# Editing a nanobody against a HicB family antitoxin

Our target was a type II toxin-antitoxin system HicB family antitoxin from an Anaerolineae bacterium.

Target sequence: MSNAQEFVEGRRISLYKDENGYWIAEVPSLSGCATDGKTREETLERVKEAIELWIEAAHDHNEPIPKTF

Starting nanobody, numbered sequentially along the chain: EVQLVESGGGLVQPGGSLRLSCAASGRTFSVLAMGWYRQAPGKGRELVAGISAGGGRTGYADSVKGRFTISRDNAKNTLYLQMNSLRPEDTAVYYCAFSLDLRSDVMTVEYDYWGQGTLVTVSS

The two are predicted to dock like this:
């Protein structure tokens, strides 16, 4: 099992590989923000887009943006 | 903004096959968890299949396992449902859907945004 700490858009990312060989990226500071990919690099790129979409959706609903941690 | 248009429904005999397509327009299809719902006449909506953004995780309702296959082509912004061994109880309007909850648990996430639906009729 390989877990690495990464930061994307200033937010901590929980990044790990599942048993099927897919990479999983989760964003603990943003509820429900997670993604997967075939490679580590693809997954990091996708999670950046996921963070941006999550924040855009929060703004559209006039919801506060959680602080990073 | 993502808009969803389902296609591929129609009339089919029991035991037959259909492939449904869901064309997504707009941005960021590849970051969305996607699913297929169905709604039979007079019934509530049922989630039949889900797929993660990267395609690495899929899930199915027990009623369709082994017969239906969900897939996606992120380069074409298209979601698919291959339906084999169709039965009369599969008759329903089928909807593709997405969730802004981007977790990889595709059968427990709530899919809040749906398309217009495509009708599948399996004659008895």
């Amino acid at each position: 099992m390989s877990n690495a700490q990464e930061f994307v858009e200033g937010r901590r990312i929980s990044l790990y590989k599942d048993e099927n060989g897919y990479w999983i990226a989760e964003v603990p500071s943003l509820s429900g923000c997670a993604t997967d990919g075939k490679t580590r690099e693809e997954t990091l790129e996708r999670v950046k887009e996921a963070i941006e979409l999550w924040i855009e959706a929060a703004h559209d609903h006039n919801e506060p943006i959680p602080k990073t941690f | 903004e993502v808009q969803l248009v389902e296609s591929g429904g129609g009339l089919v005999q029991p035991g037959g096959s259909l492939r449904l397509s869901c064309a997504a327009s707009g941005r960021t299809f590849s970051v969305l968890a996607m699913g297929w719902y169905r709604q039979a006449p007079g019934k509530g909506r049922e989630l039949v299949a889900g797929i993660s953004a990267g395609g690495g995780r899929t899930g199915y309702a027990d009623s369709v396992k082994g017969r239906f296959t969900i897939s996606r082509d992120n380069a074409k912004n298209t979601l698919y449902l291959q339906m084999n061994s169709l039965r009369p109880e599969d008759t329903a309007v089928y909807y593709c859907a997405f969730s802004l909850d981007l977790r990889s648990d595709v059968m427990t996430v709530e899919y809040d945004y749906w398309g217009q639906g495509t009708l599948v009729t399996v004659s008895s």

Every structure and outcome here was computed, and none has been checked by experiment.

## Gly54Leu and Gly56Ala

Due to Gly54Leu and Gly56Ala, the predicted interaction was undermined. Both glycines sat in the nanobody's CDR2, hydrogen bonding through their backbones to Asp36, on a strand of the target. The candidate had no reliable pose. Added bulk may have crowded this close approach, though we could not tell which edit was responsible. We kept the starting design as the parent sequence.

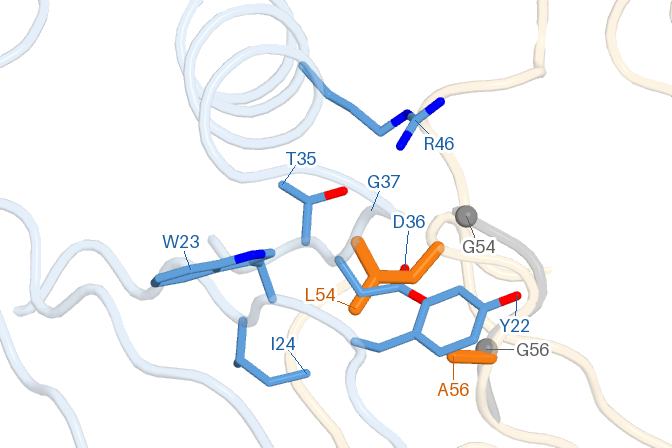
Gly54Leu and Gly56Ala are laid onto the earlier pose near target Asp36, with old side chains gray, new ones orange and target residues blue. Here and below, any dashes link polar atoms that lie close in one sampled model; the text goes by what most predictions agree on, which may be fewer bonds.

## Thr28Trp, Ser30Glu and Gly56Val

Next came Thr28Trp, Ser30Glu and Gly56Val, and the result was a tighter predicted binder than the parent sequence. In CDR1, Thr28 had only grazed the target's Leu53, whereas tryptophan lay against helix residues Glu52 and Leu53. Glu30 preserved the backbone hydrogen bond to target Arg46. Val56 traded its backbone bond for packing against target Tyr22, Asp36, Gly37 and Lys38.

Elsewhere, the binder's Arg27 gained salt bridges to target Glu49 and Glu52. Burying more surface plausibly helped, but no edit could be credited alone. All three were carried forward.

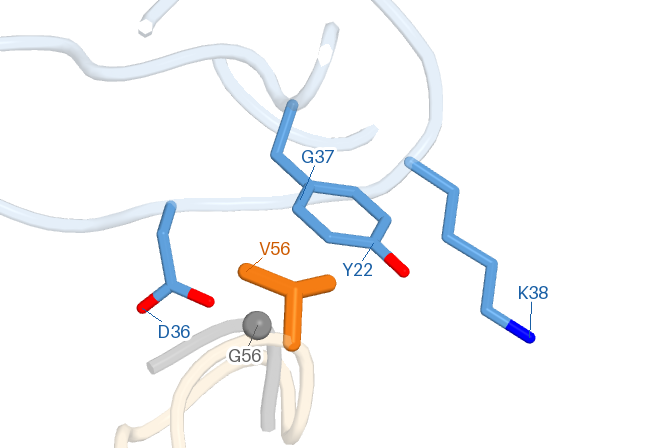
Gly56Val is shown with target Tyr22, Asp36, Gly37 and Lys38.

## Val31Leu

The Val31Leu candidate's predicted affinity sank below that of the parent sequence. Val31, in CDR1, had nestled against Glu49, Ala50 and Leu53 of the target helix, and with leucine the model found no convincing arrangement. Both side chains are hydrophobic, so this was probably a matter of shape, with leucine reaching too far for a snug site. Valine stayed.

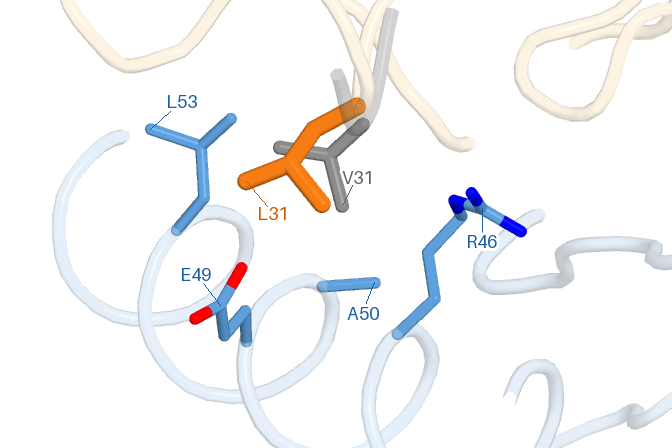
Val31Leu is shown with target Arg46, Glu49, Ala50 and Leu53.

## Glu30Arg and Ser104Ile

With Glu30Arg and Ser104Ile, the modelled interaction was reinforced. Arg30 retained the backbone bond to target Arg46 and, despite approaching that like charge, formed a salt bridge with target Glu49. The binder's Arg27 gave up its own bridge to that glutamate.

In CDR3, Ser104 had made no lasting contact, but isoleucine packed against Ile24 on a target strand. Either the new charge pairing or the hydrophobic contact could have explained the gain. Both edits entered the parent sequence.

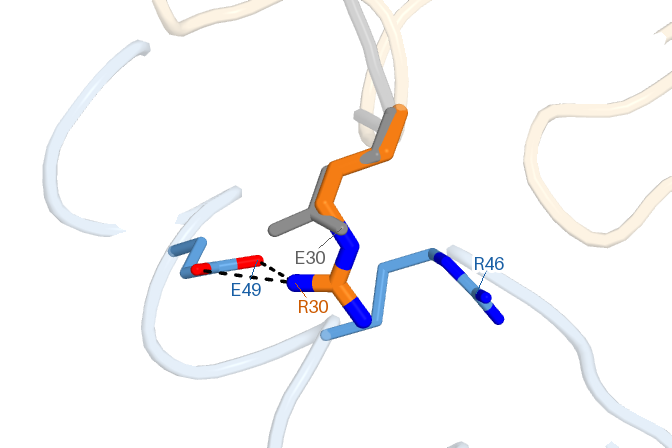
Glu30Arg is shown with target Arg46 and Glu49.

## Trp28Ser and Val56Gly

We then evaluated Trp28Ser and Val56Gly, which gave about as tight a predicted binder as the parent sequence. Ser28 merely brushed target Leu53, losing the tryptophan's spread across the helix. Gly56 exchanged valine's packing for the original backbone bond to target Asp36.

Why did that cost so little? Perhaps CDR3 compensated: its Leu102 gained a backbone bond with target Ala34 and contact with Leu53. Evidently the two larger side chains were not indispensable, although we retained them.

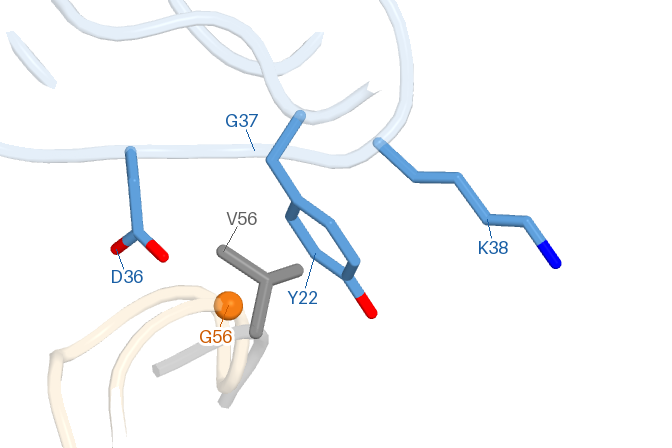
Val56Gly is shown with target Tyr22, Asp36, Gly37 and Lys38.

## Asp101Thr and Tyr113Leu

For Asp101Thr with Tyr113Leu, computed affinity fell below that of the parent sequence. These CDR3 residues had only skimmed the target, Asp101 at Gly32 and Tyr113 at His61, and neither replacement held a contact. The binder's Leu100 lost its packing on target Leu53, while its Leu102 gained contacts. Those mixed changes did not explain the decline, and neither edit was kept.

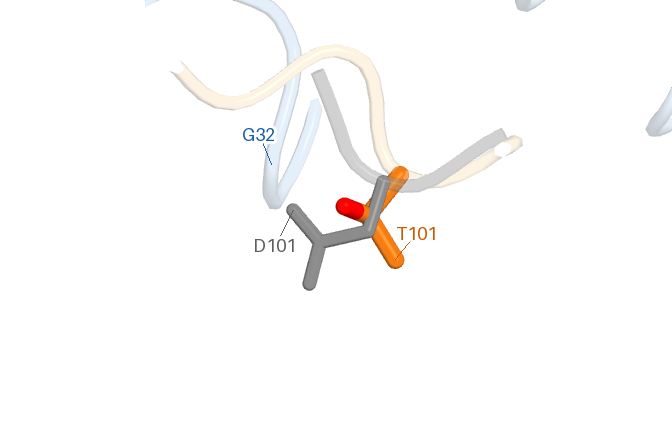
Asp101Thr is shown with target Gly32.

## Arg57Tyr and Asp101Tyr

Arg57Tyr and Asp101Tyr left the predicted interaction essentially undisturbed. Arg57, in CDR2, had formed a salt bridge with the target's Asp18. Tyrosine hydrogen bonded to that same aspartate and packed against target Ile24 and Asp36, apparently a fair exchange for the charge. Tyr101, like the aspartate before it, scarcely reached target Gly32. The parent sequence stood.

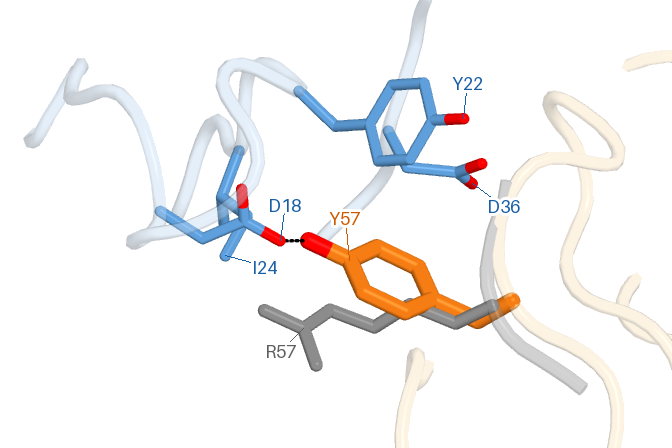
Arg57Tyr is shown with target Asp18, Tyr22, Ile24 and Asp36.

## Gly55Gln

Gly55Gln was evaluated alone, and the candidate was expected to bind about as tightly as the parent sequence. Glycine and glutamine alike made only glancing contact with target Asp36. This CDR2 position seemed to have room for a longer side chain but little to offer it, so we stayed with glycine.

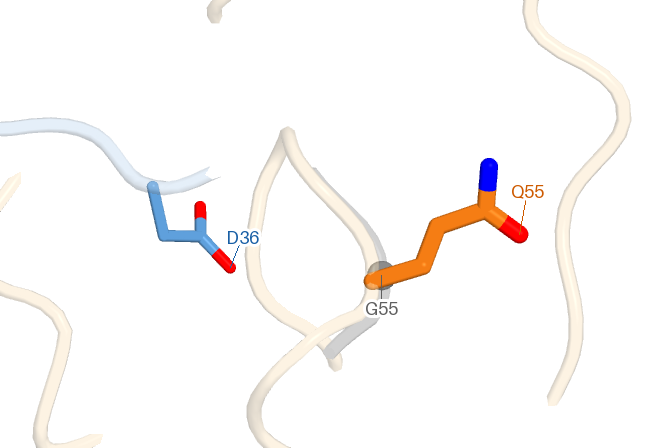
Gly55Gln is shown with target Asp36.

## Ser52Ala and Ala53Val

With Ser52Ala and Ala53Val, predicted affinity dropped far below that of the parent sequence, and no dependable pose emerged. Ser52, in CDR2, had hydrogen bonded to target Asp36, and alanine lacks the hydroxyl for that. Ala53 had lain lightly against target Thr35, Asp36 and Arg46, where a branched valine may not have fitted. Either could have done the damage, and both were discarded.

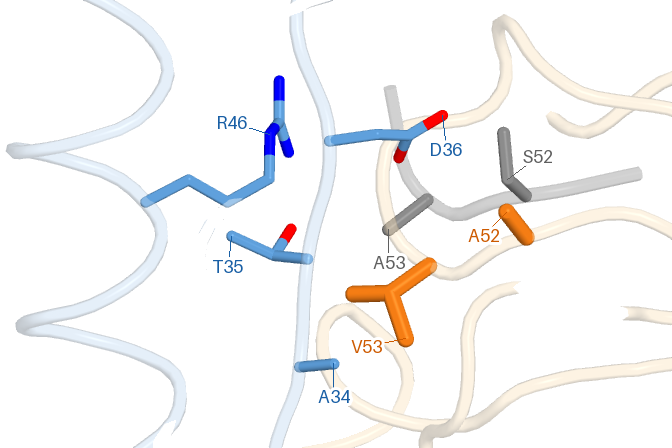
Ser52Ala and Ala53Val are shown with target Ala34, Thr35, Asp36 and Arg46.

## Gly54Trp

Due to Gly54Trp, the modelled interaction was severely undermined. The glycine's backbone had bonded to target Asp36, and with tryptophan the nanobody could not be placed with confidence. This time the edit stood alone. Together with the earlier leucine, it suggested that a bulky side chain would not fit between the target's strand and helix. We did not keep it.

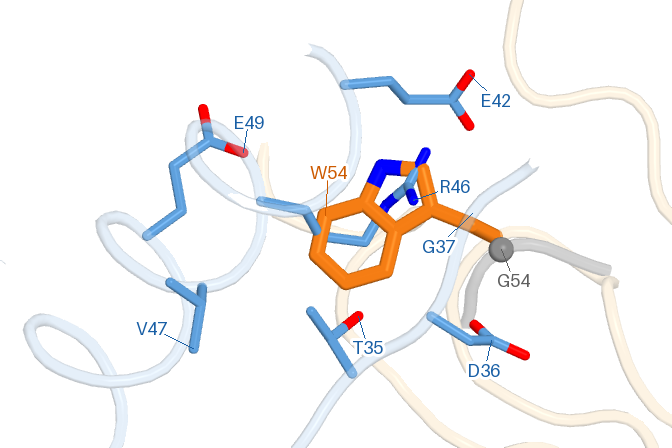
Gly54Trp is laid onto the earlier pose near target Asp36, Gly37, Glu42 and Arg46.

## Arg103Asn

Our next candidate, Arg103Asn, was predicted to be about as tight a binder as the parent sequence. Arg103, in CDR3, had rested against the target's loop residue Gly32, which the shorter asparagine hardly reached. The neighbouring Ile104 picked up contact with target Thr35. Arginine's length and charge seemed to matter little here, and the parent sequence was unchanged.

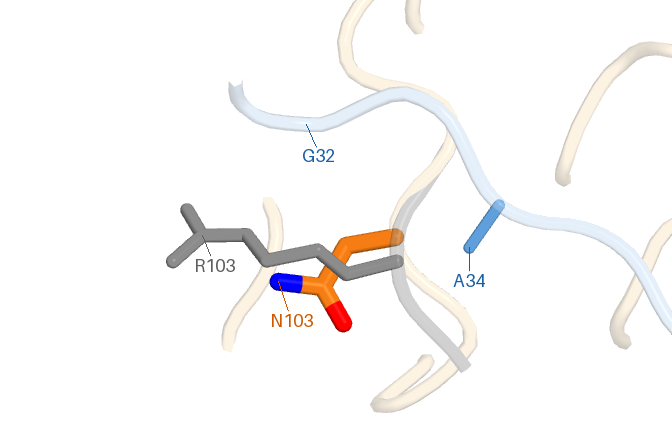
Arg103Asn is shown with target Gly32 and Ala34.

## Ser52Asp and Ile104Val

The Ser52Asp and Ile104Val candidate's computed affinity sank far below that of the parent sequence, with no trustworthy pose. Where serine had hydrogen bonded to target Asp36, we now had one carboxylate that would face another. Valine also shortened the side chain that had packed on target Ile24. Repulsion seemed the likelier cause, since earlier designs had docked with only serine at 104. Both edits were dropped.

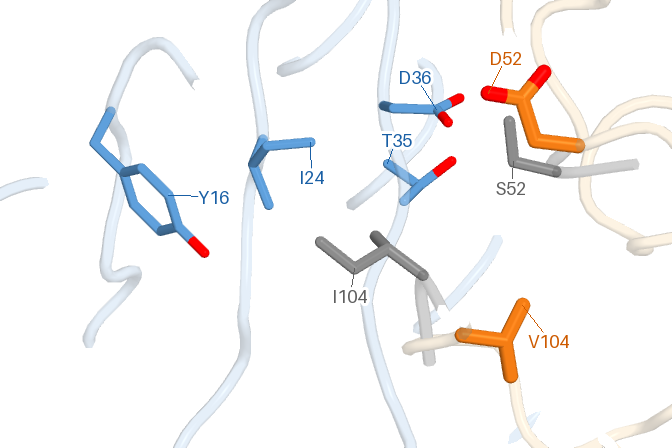
Ser52Asp and Ile104Val are shown with target Tyr16, Ile24, Thr35 and Asp36.

## Gly54Ser and Val109Ile

Gly54Ser and Val109Ile reinforced the predicted interaction. Ser54 kept the backbone bond to target Asp36, added a side-chain hydrogen bond, and packed against that residue as well. A small hydroxyl apparently suited a space that leucine and tryptophan had not.

Position 109, in CDR3, had no persistent contact before or after. That made serine the more plausible contributor, although it was never tested alone. Both edits joined the parent sequence.

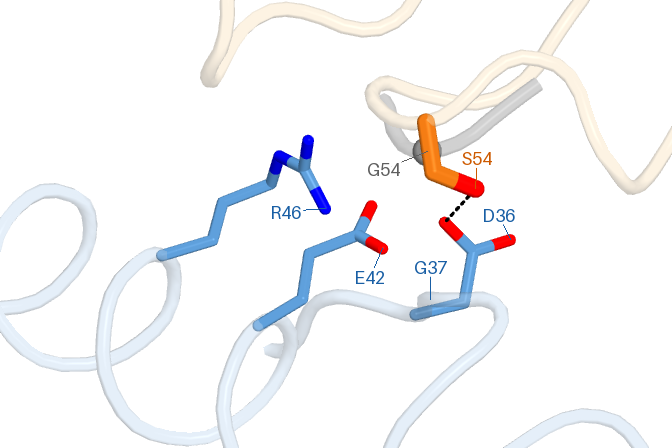
Gly54Ser is shown with target Asp36, Gly37, Glu42 and Arg46.

## Arg30Glu and Ser52Tyr

We evaluated Arg30Glu with Ser52Tyr and obtained a looser predicted binder than the parent sequence. Glu30 held the backbone bond to target Arg46 but lost the salt bridge with Glu49, which the binder's Arg27 took over. Tyr52 bonded to the backbone of target Ala34 and packed on Thr35 and Asp36, but gave up serine's hydrogen bond to Asp36.

The binder's Val56, Leu102 and Ile104 also lost some packing, so the new contacts probably did not repay the losses. Neither edit was retained.

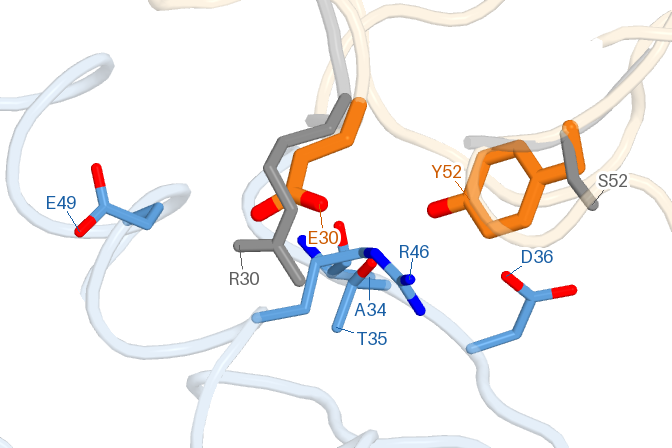
Arg30Glu and Ser52Tyr are shown with target Ala34, Thr35, Asp36, Arg46 and Glu49.

## Trp28Val and Leu100Tyr

With Trp28Val and Leu100Tyr, expected affinity fell below that of the parent sequence. Valine still touched target Leu53 but no longer covered Glu52 and Glu56. Tyr100, in CDR3, packed on Leu53 as leucine had, while the binder's Leu102 lost its contact there. Because an earlier candidate had tolerated serine at 28, the smaller side chain was an incomplete explanation, and tyrosine may have disturbed the packing around Leu53. We kept the parent sequence.

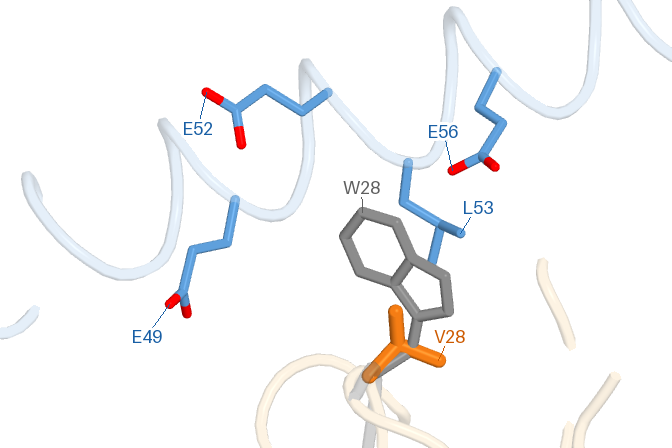
Trp28Val is shown with target Glu49, Glu52, Leu53 and Glu56.

## Trp28Gly, Val56Asp and Leu102Phe

Due to Trp28Gly, Val56Asp and Leu102Phe, the predicted interaction was badly undermined, leaving no credible pose. Glycine removed the ring that had covered the target helix, and aspartate brought negative charge toward target Asp36. Leu102 had bonded backbone to backbone with target Gly32 while packing against Ala50 and Leu53, where phenylalanine may have been too large. We could not separate these effects, and none of the edits went forward.

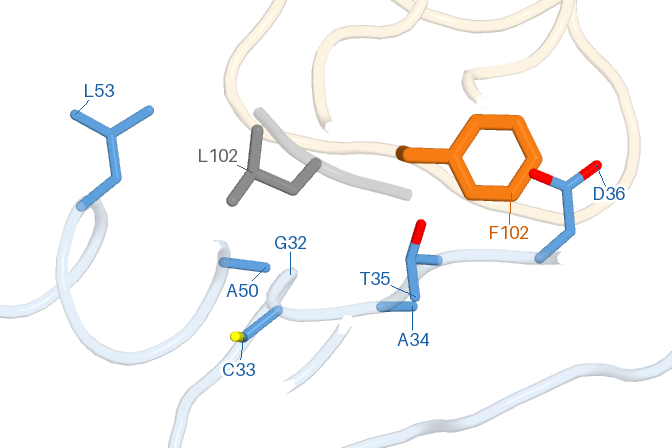
Leu102Phe is shown with target Gly32, Cys33, Ala34, Ala50 and Leu53.

## Arg27Pro, Ser52Asp and Leu100Tyr

Arg27Pro, Ser52Asp and Leu100Tyr together gave a much looser predicted binder than the parent sequence, with no reliable placement. Proline could not supply Arg27's salt bridge to target Glu52. Aspartate again replaced the serine bonded to target Asp36, and tyrosine again replaced the leucine against target Leu53. Both candidates carrying Asp52 had lost their pose, which fitted charge repulsion without proving it. All three edits were set aside.

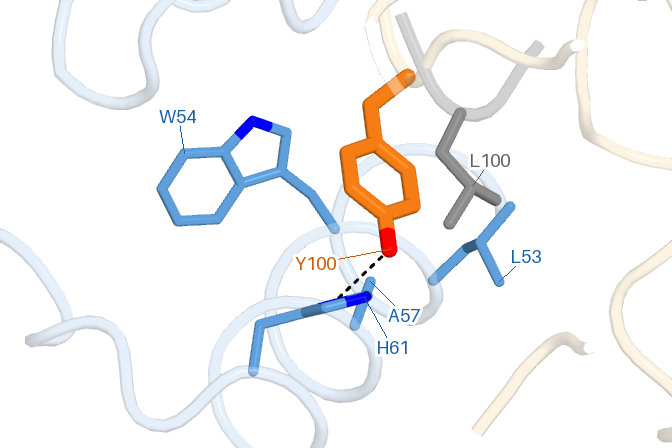
Leu100Tyr is shown with target Leu53, Trp54, Ala57 and His61.

## Ala33Pro

The Ala33Pro candidate's predicted affinity rose above that of the parent sequence. Neither alanine nor proline at this CDR1 position stayed in touch with the target, so contacts did not explain the gain. Proline restricts the backbone and may have steadied the loop in a useful shape. We kept it.

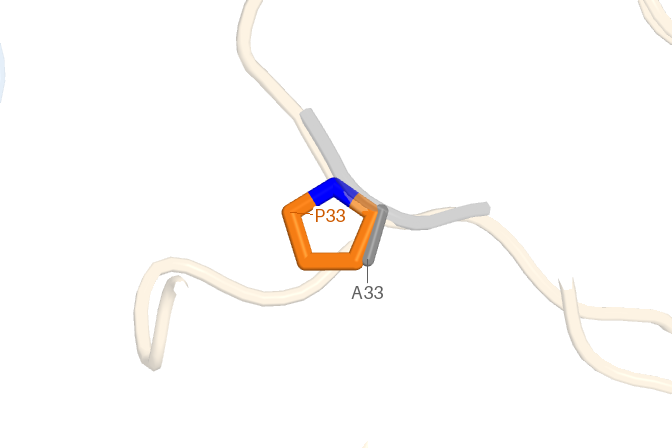
Ala33Pro is shown, with no target residue near enough to be drawn.

## The resulting design

That candidate was the best overall, with a confidently modelled interface and predicted binding far better than at the start. It carried Thr28Trp, Ser30Arg, Ala33Pro, Gly54Ser, Gly56Val, Ser104Ile and Val109Ile.

Final sequence: EVQLVESGGGLVQPGGSLRLSCAASGRWFRVLPMGWYRQAPGKGRELVAGISASGVRTGYADSVKGRFTISRDNAKNTLYLQMNSLRPEDTAVYYCAFSLDLRIDVMTIEYDYWGQGTLVTVSS

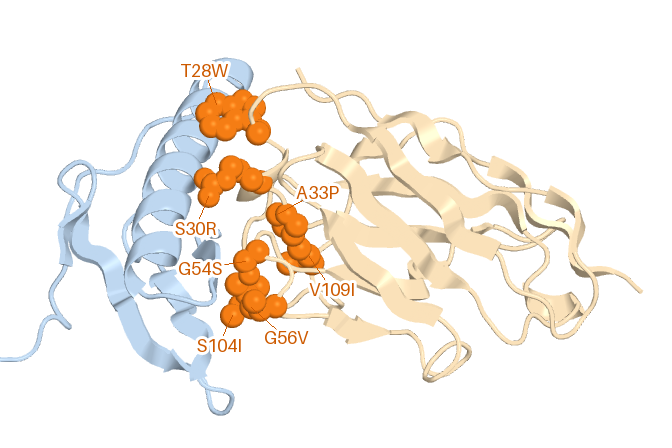
The whole final complex is shown with the target pale blue, the binder pale orange and the side chains that differ from the start as orange spheres.

## What this target wants from a binder

So what did the predictions favor? Around target Asp36, they favored small hydrogen-bond donors, namely serines at binder positions 52 and 54. Beside them, Val56 supplied packing and Arg57 paired with target Asp18, although glycine and tyrosine, respectively, were tolerated in combination with other edits.

Along the target helix, they favored arginines at binder positions 27 and 30, facing Glu52 and Glu49, and a compact valine at 31. Target Leu53 was covered by the binder's Trp28, Leu32, Leu100 and Leu102, with Leu102 also bonding to the backbone of target Gly32. The binder's Ile104 added hydrophobic contact with target Ile24. Away from the interface, proline was preferred at binder position 33, while positions 55 and 103 each accepted a polar replacement.

The clearest things to avoid were bulk at binder position 54 and leucine at 31. Evidence from combined edits also argued against replacing Ser52, bringing negative charge near target Asp36, and putting aromatic rings in place of the binder's Leu100 or Leu102.